# Side-chain substitutions in a minibinder against 5-hydroxyisourate hydrolase

The target is 5-hydroxyisourate hydrolase from Pseudomonadota.

Target sequence: MAVLTSHLLNGVDGSHAGHVGITLEQIDDDGTRRPVLDTRTDAGGRLSAEVEVDGAGSYEMVIASGDYFNDFDLPEAGVQFLTEIVIRFRMPDPAGRYHIPVIMAPHNFSCWWGN

Starting binder sequence: SSIREQVKEILKEYLEELKKLAEEKNDYDMRVMVALLKELIALVESLKEKELETYVLGEIKAYIRAFEDNEELAEFIEKLYARAKKRFEEYNAQ

Folding the sequences together gives this model.
């Protein structure tokens, strides 16, 4: 079992981005997609999940940032270009730990692999 | 000079200090934060003046929380936050 973690943060006010929708799909070599995870961040903006991983497969995490910011009162709301954030990555060690922090805003985002 | 330029100057001062600290400590999180600070400086160029305070302070606060388990780095970012917040407070009082 791999451990996939994330920490979503709101770049507008610096708060933890709680209750944000997250899905994870496995993408096989032939392009077939299989659902792996469908959840939400906790109140502290965190995801922590144990996942059965095919080390050869690709994974795609989708973050429902647009829905989150629709409920957030934006001072200059006019940026709806980023309706979701999609990160594609591999988990080659099926027993590995993978931490992917994300700072998200209506008009940009930053992500990196962390500790 | 404008508030935009003053904020950029603050961010650039902290960027240069962080580059030295990141190399001295050979700290991965600090190198990540160097990249994030460069991107924030670039963002300041594209923000409207009325958006500067909200998004600059919001992003810096998010950095503090993203690196909260790295005590030295979090303290560095907190000093940056306090300095930027003070500059906006001074600007707003004029």
């Amino acid at each position: 079992m791999a451990v996939l973690t994330s920490h979503l943060l709101n770049g507008v006010d610096g708060s933890h981005a709680g209750h944000v929708g997250i899905t994870l799909e496995q993408i096989d070599d032939d392009g077939t997609r299989r659902p792996v995870l469908d959840t939400r961040t906790d109140a502290g903006g965190r995801l922590s999940a144990e996942v059965e991983v095919d080390g050869a497969g690709s994974y795609e995490m989708v973050i429902a940032s647009g829905d989150y910011f629709n409920d957030f009162d934006l001072p200059e709301a006019g940026v709806q270009f980023l309706t979701e954030i999609v990160i594609r990555f591999r988990m080659p060690d099926p027993a590995g730990r993978y931490h992917i922090p994300v700072i998200m805003a209506p008009h940009n985002f930053s992500c990196w692999w962390g500790n | 000079s404008s508030i935009r330029e003053q904020v950029k100057e603050i961010l650039k001062e902290y960027l240069e200090e962080l580059k030295k600290l990141a190399e001295e400590k050979n700290d991965y999180d600090m190198r990540v934060m160097v990249a994030l600070l460069k991107e924030l400086i670039a963002l300041v160029e594209s923000l409207k003046e009325k958006e500067l305070e909200t998004y600059v302070l919001g992003e810096i606060k998010a950095y503090i929380r993203a690196f909260e388990d790295n005590e030295e780095l979090a303290e560095f970012i907190e000093k940056l936050y306090a300095r930027a917040k003070k500059r906006f407070e001074e600007y707003n009082a004029q």

All structures and effects described here are computed predictions, not experimental measurements.

## 1. Binder positions 47, 62 and 67

The first variant combines p.Leu47Phe in a loop with p.Ala62Ser and p.Phe67Val in helix 3. The original residues pack against target His107, Ile103 and Trp112, respectively. The model expects binding to fall sharply, so the starting design remains the running best.

Phe47 and Ser62 keep those partners, and Ser62 adds a hydrogen bond to the backbone of target Asn10. Val67, however, no longer reaches target Trp112. Losing this aromatic packing is a plausible cause, although the substitutions are not tested separately.

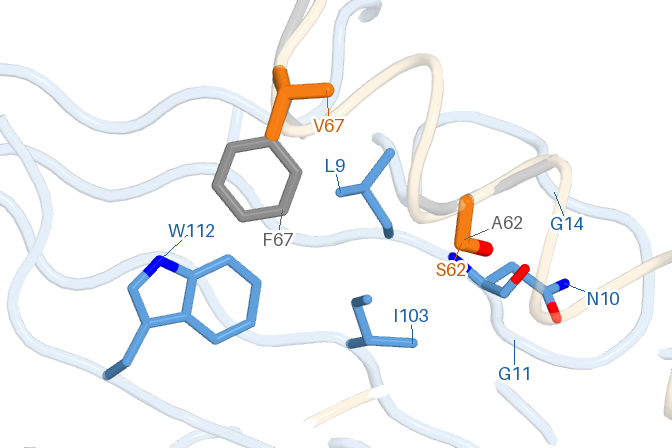
Substitutions p.Ala62Ser and p.Phe67Val near target Asn10, Ile103 and Trp112, with old side chains gray, new ones orange and target residues blue. Only one of the repeated predictions is pictured each time, with dashes for its possible hydrogen bonds; the text follows the consensus of the predictions, so the two can differ.

## 2. Binder positions 58 and 61

Substitutions p.Gly58Trp and p.Lys61His alter two helix 3 residues that meet target Gly14, the glycine through a backbone hydrogen bond and the lysine through packing. Should they be adopted, the target is predicted to be held far more weakly, and they are discarded.

No reliable bound arrangement emerges. Where the two backbones approach so closely, there is probably no room for tryptophan.

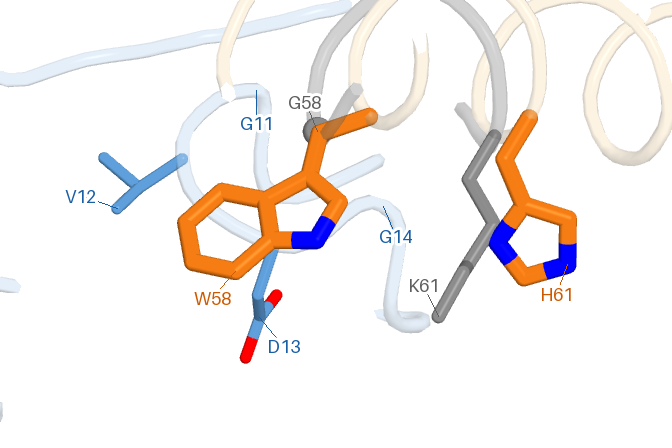
Substitutions p.Gly58Trp and p.Lys61His beside target Gly11 to Gly14.

## 3. Binder positions 43 and 66

Here p.Leu43Gly replaces a helix 2 residue that grazes target His107 and Asn108, while p.Ala66Leu replaces one packed against target Trp112. For this variant, predicted affinity declines steeply, and the running best stands.

The complex cannot be modelled with confidence. Glycine may destabilize helix 2, or leucine may crowd a space suited to a methyl group.

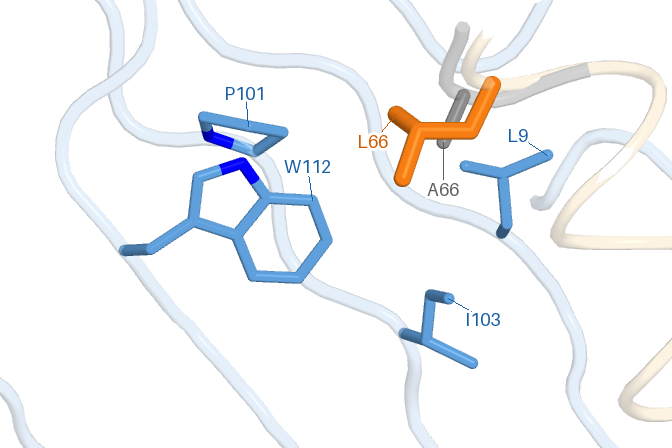
Substitution p.Ala66Leu among target Leu9, Ile103 and Trp112.

## 4. Binder positions 65 and 75

This variant pairs p.Arg65Asn with p.Glu75Ala. In helix 3, Arg65 packs against target Leu9, Gly14 and His16 and hydrogen-bonds to the Gly14 backbone, whereas Glu75 in helix 4 has no persistent partner. Applied to the running best, the pair favors binding in the model, and both are carried forward.

Asn65 keeps the hydrogen bond and the packing on target Leu9 and His16, while Ala75 makes no lasting contact. A shorter side chain may do the same work with less flexibility to lose, although alanine could also stabilize helix 4.

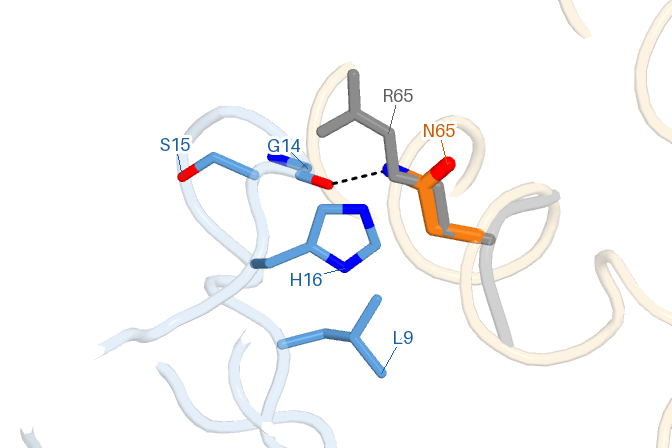
Substitution p.Arg65Asn beside target Leu9, Gly14 and His16.

## 5. Binder positions 59 and 61

Substitutions p.Glu59Gln and p.Lys61Arg affect a backbone hydrogen bond with target Gly11 and packing against target Gly14, respectively. The binder bearing them is predicted to stick about as well as the running best, which is retained.

Both contacts persist. The tolerance is understandable, since glutamine offers the same backbone as glutamate, and arginine is long and positively charged like lysine.

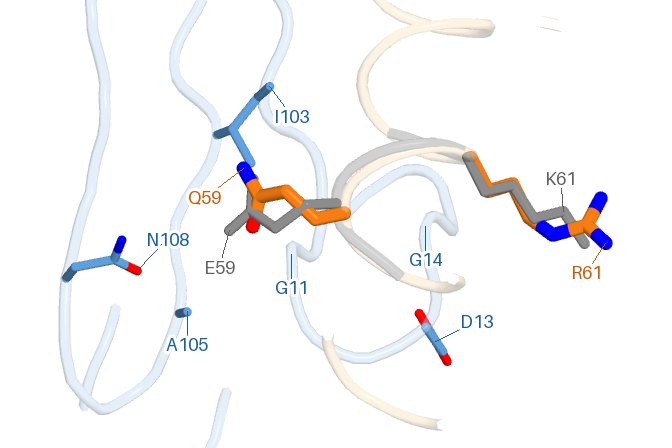
Substitutions p.Glu59Gln and p.Lys61Arg near target Gly11 and Gly14.

## 6. Binder positions 58, 62 and 68

The substitutions are p.Gly58Pro, p.Ala62Leu and p.Glu68Asp. Gly58 shares a backbone hydrogen bond with target Gly14, Ala62 packs against target Ile103, and Glu68, in the loop after helix 3, forms a salt bridge with target Arg46. The model expects a large fall in binding, and none is kept.

The binder finds no dependable placement. Proline could distort the helix, leucine could overfill its site, and aspartate could fall short of the arginine.

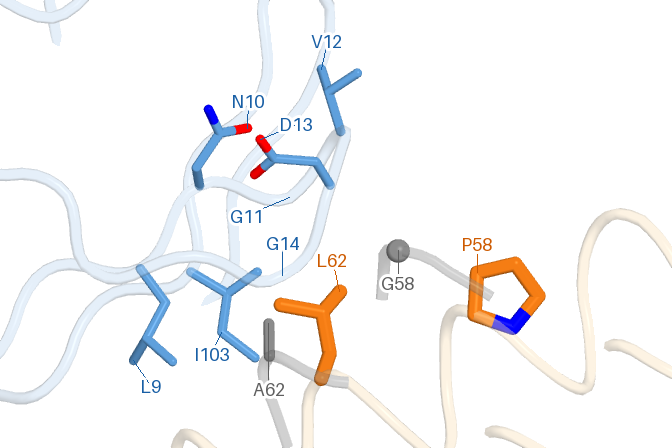
Substitutions p.Ala62Leu and p.Gly58Pro against target Leu9 to Gly14 and Ile103.

## 7. Binder positions 65 and 83

Substitution p.Asn65Arg restores the original residue where asparagine touches target Leu9, His16 and the Gly14 backbone. It accompanies p.Arg83Lys at a helix 4 position with no regular target contact. Should both be adopted, the modelled grip on the target weakens, so they are set aside.

Arg65 regains packing on target Gly14, while Lys83 finds no partner. Together with variant 4, this suggests that asparagine suits the site better despite touching less, although position 65 never changes alone.

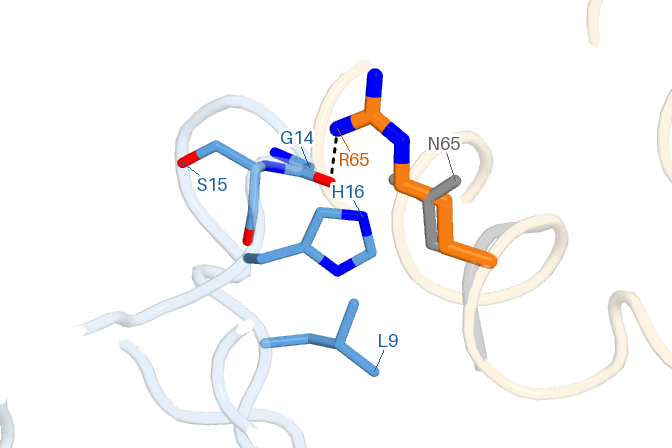
Substitution p.Asn65Arg beside target Leu9, Gly14 and His16.

## 8. Binder positions 28 and 67

This variant carries p.Tyr28Phe and p.Phe67Leu. Tyr28 in helix 2 hydrogen-bonds to the backbone of target Trp113, and Phe67 rests against target Trp112. Predicted affinity declines markedly, leaving the running best unchanged.

Lacking the hydroxyl, Phe28 merely packs on target Trp113. Leu67 loses its contact, as valine did, and binder Asn65 parts from target Leu9. Both the hydroxyl at 28 and the ring at 67 may therefore matter.

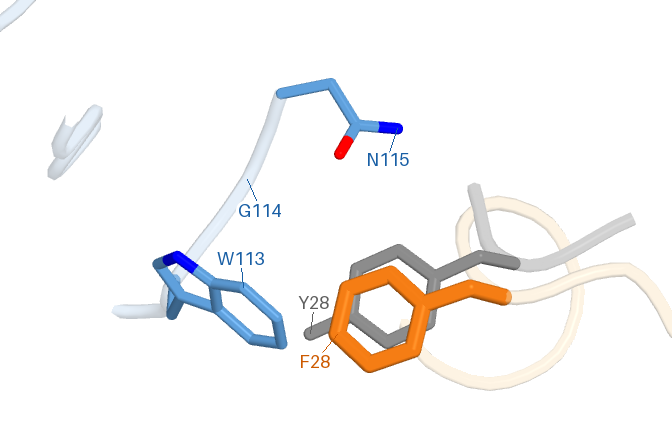
Substitution p.Tyr28Phe beside target Trp113 to Asn115.

## 9. Binder positions 39 and 66

Substitution p.Glu39Arg replaces a helix 2 residue hydrogen-bonded to target Ser110, and p.Ala66Ser alters the methyl group resting on target Trp112. Applied to the running best, they disfavor binding in the model and are dropped.

Arg39 only brushes target Asn108 and Ser110, probably because arginine cannot accept a hydrogen bond as glutamate does. Ser66 still packs on the tryptophan, but its hydroxyl may be unwelcome on this nonpolar surface.

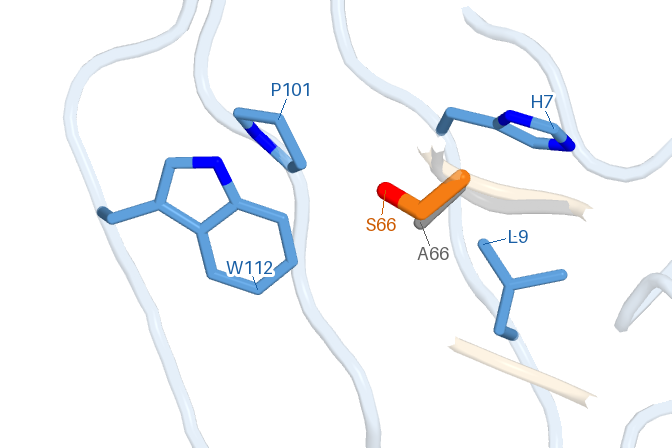
Substitution p.Ala66Ser near target Leu9, Pro101 and Trp112.

## 10. Binder positions 29 and 68

Substitutions p.Asp29Met and p.Glu68Leu replace two acidic residues, the first hydrogen-bonded to target Asn115 and the second salt-bridged to target Arg46. The binder bearing them is expected to stick far worse than the running best and is not kept.

Met29 packs against target Gly114 and Asn115, while Leu68 has no stable partner. Nonpolar packing apparently cannot make up for the lost polar interactions.

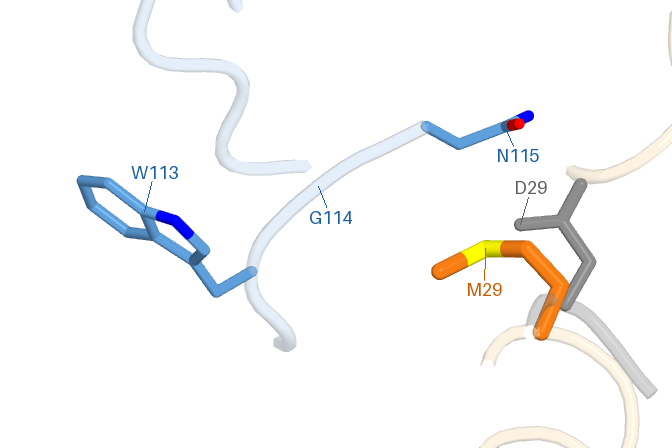
Substitution p.Asp29Met beside target Gly114 and Asn115.

## 11. Binder positions 28 and 58

Here p.Tyr28Glu and p.Gly58Ala change residues that hydrogen-bond to the backbone of target Trp113 and Gly14, respectively. The model expects binding to fall, and the running best stays.

Glu28 loses touch with the target, and Ala58 trades its hydrogen bond for packing on target Val12 and Asp13. Binder Ala62 and Ala66 gain contact with target Leu9, but binder Glu59 loses its bond to target Gly11. Even a methyl group at 58 may shift the helix against this loop.

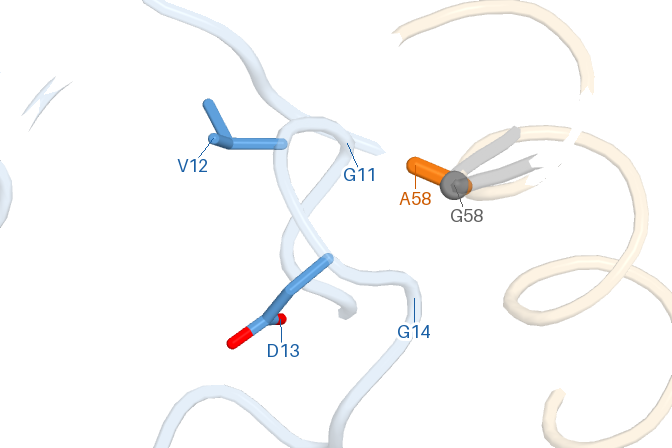
Substitution p.Gly58Ala against target Gly11 to Gly14.

## 12. Binder positions 50 and 62

This variant joins p.Lys50Gln and p.Ala62Glu in helix 3. Lys50 packs against target Glu76 and forms a salt bridge with it, and Ala62 sits on target Ile103. Should the pair be adopted, the predicted hold on the target becomes much weaker, so it is rejected.

The predicted binding mode is uncertain. Glutamine cannot sustain a salt bridge, and glutamate would press a charge against a hydrophobic strand. The serine, leucine and glutamate variants at 62 are all consistent with a small nonpolar site.

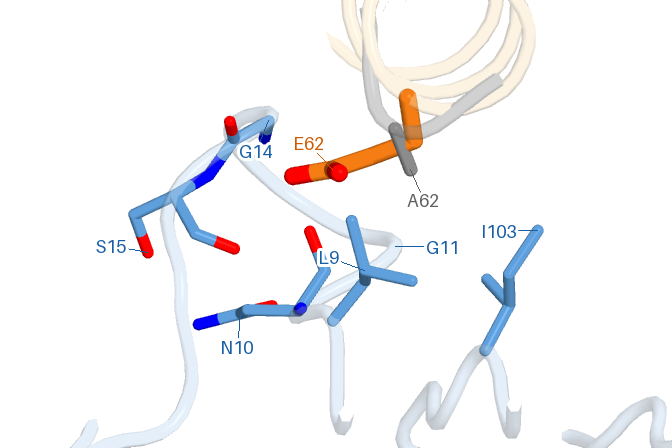
Substitution p.Ala62Glu near target Leu9, Asn10 and Ile103.

## 13. Binder positions 28 and 61

Substitutions p.Tyr28Leu and p.Lys61His replace the tyrosine bonded to the backbone of target Trp113 and the lysine packed on target Gly14. For this variant, computed affinity declines, and neither is retained.

His61 packs against target Asp13 and Gly14 and hydrogen-bonds to the Asp13 backbone, but Leu28 makes no sustained contact. The tyrosine's lost hydrogen bond, common to every replacement at 28, is the likelier cause.

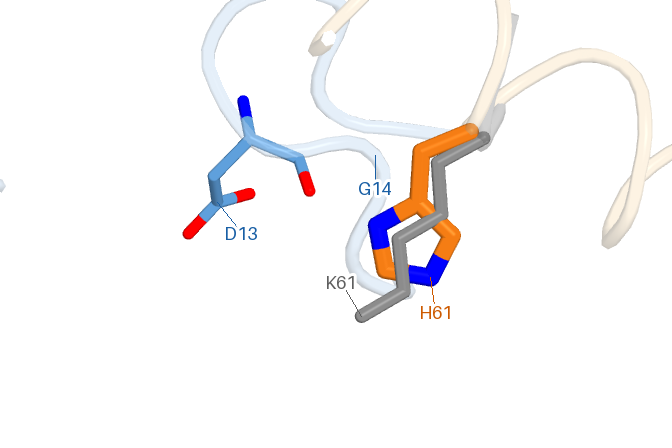
Substitution p.Lys61His beside target Asp13 and Gly14.

## 14. Binder positions 35, 59 and 74

The variant comprises p.Ala35Val in helix 2, p.Glu59Asn in helix 3 and p.Ala74Lys in helix 4. Only Glu59 consistently meets the target, through its backbone bond with Gly11. Applied to the running best, the set is predicted to favor binding, and all three are carried forward.

Asn59 hydrogen-bonds to the backbone of target Gly11, while Val35 and Lys74 make no steady contact. Binder Thr54 now packs on target Val12, and binder Ala62 on target Leu9. The short amide may reach the loop better than glutamate or glutamine, although its contribution is not isolated.

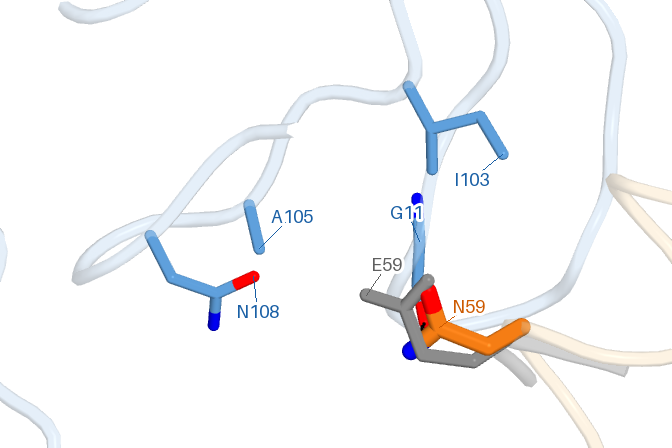
Substitution p.Glu59Asn near target Gly11, Ala105 and Asn108.

## 15. Binder positions 31 and 52

Substitutions p.Arg31Lys in helix 2 and p.Leu52Ile in helix 3 replace residues without persistent target contacts. The binder bearing them is predicted to stick better than the running best and takes its place.

Neither new residue engages the target steadily, so the contacts do not explain the gain.

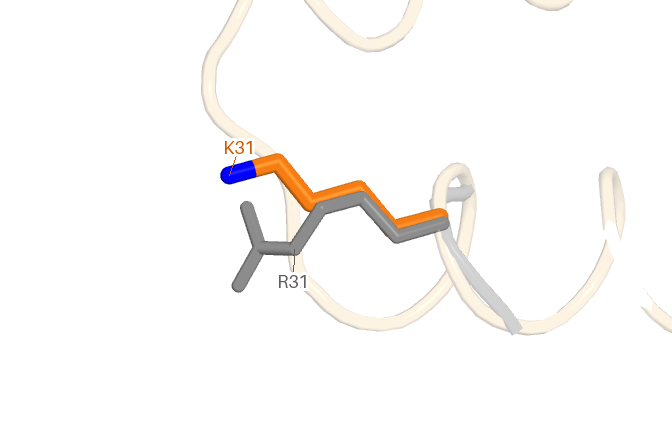
Substitution p.Arg31Lys, with no target residue close enough to be drawn.

## 16. Binder positions 51 and 54

Substitutions p.Glu51Gln and p.Thr54Arg lie early in helix 3. Glu51 packs on target Gly78 and hydrogen-bonds to its backbone, while Thr54 packs on target Val12 and Glu76. The model expects binding to fall substantially, and the pair is discarded.

Gln51 disengages. Arg54 keeps target Val12 but exchanges Glu76 for a hydrogen bond to the Asp73 backbone. Binder Gly58 bonds to target Gly14, yet binder Tyr55 loses target Gly11 and Ala77, including a hydrogen bond to the latter. The carboxylate at 51 may anchor this region, or the bulky arginine may displace it.

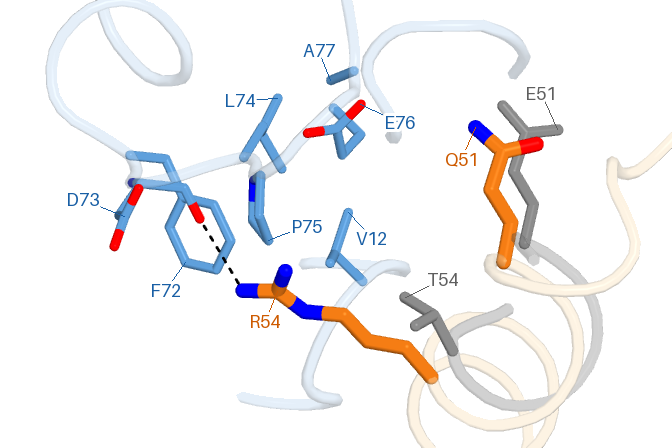
Substitutions p.Thr54Arg and p.Glu51Gln near target Val12, Asp73, Glu76 and Ala77.

## 17. Binder positions 51 and 59

Substitutions p.Glu51Val and p.Asn59Ala replace side chains that hydrogen-bond to the backbone of target Gly78 and Gly11, respectively. Should they be adopted, the target is expected to be held far more weakly, so the running best remains.

Val51 packs on target Ala77, and Ala59 scarcely reaches target Gly11. Binder Lys50 regains its salt bridge with target Glu76 and binder Tyr55 meets target Pro75, but binder Leu43 and Thr54 lose their packing. The new contacts apparently cannot replace the polar anchors.

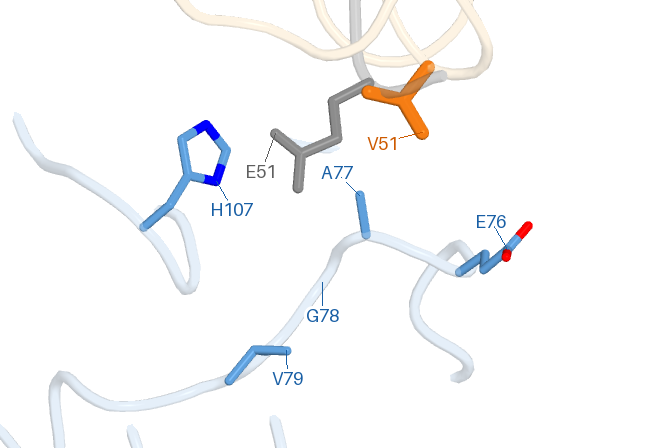
Substitution p.Glu51Val beside target Ala77 and Gly78.

## The final design and what the target favors

The best design overall is variant 15, which carries p.Arg31Lys, p.Ala35Val, p.Leu52Ile, p.Glu59Asn, p.Arg65Asn, p.Ala74Lys and p.Glu75Ala. Its interface is confidently modelled, and its predicted binding is far better than that of the starting design.

Final binder sequence: SSIREQVKEILKEYLEELKKLAEEKNDYDMKVMVVLLKELIALVESLKEKEIETYVLGNIKAYINAFEDNEELKAFIEKLYARAKKRFEEYNAQ

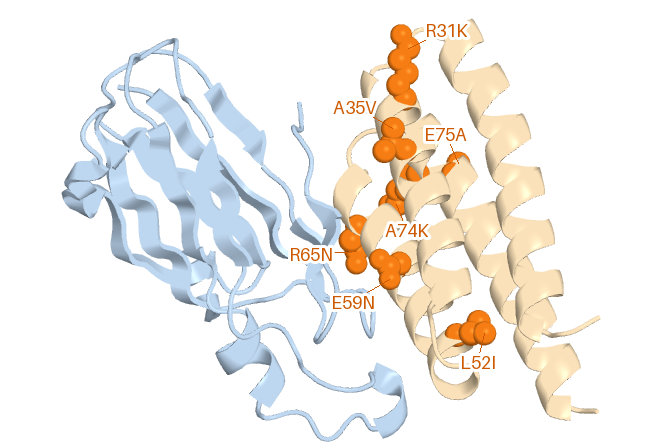
The final complex, with the target pale blue, the binder pale orange and side chains that differ from the start as orange spheres.

The predictions favor a binder whose helix 3 lies close against target Leu9 to His16, with glycine at 58, alanine at 62 and 66, and short amides at 59 and 65 to bond with the target backbone. Position 61 appears to accept lysine or arginine. Around this sits a hydrophobic layer, in which binder Val32, Leu36, Ala66 and Phe67 cover target Trp112, binder Ala62 and Tyr63 cover target Ile103, and binder Tyr55 spans target Val12, Ala77 and His107.

The predictions also favor keeping the binder's polar anchors: Tyr28 to target Trp113, Asp29 to target Asn115, Glu39 to target Ser110, Glu51 to target Gly78 and Glu68 to target Arg46. They disfavor larger side chains at 58, 62 and 66, aliphatic replacements for Phe67, and trading hydrogen bonds or salt bridges for nonpolar packing. Because every variant changes several residues together, each of these preferences remains an inference.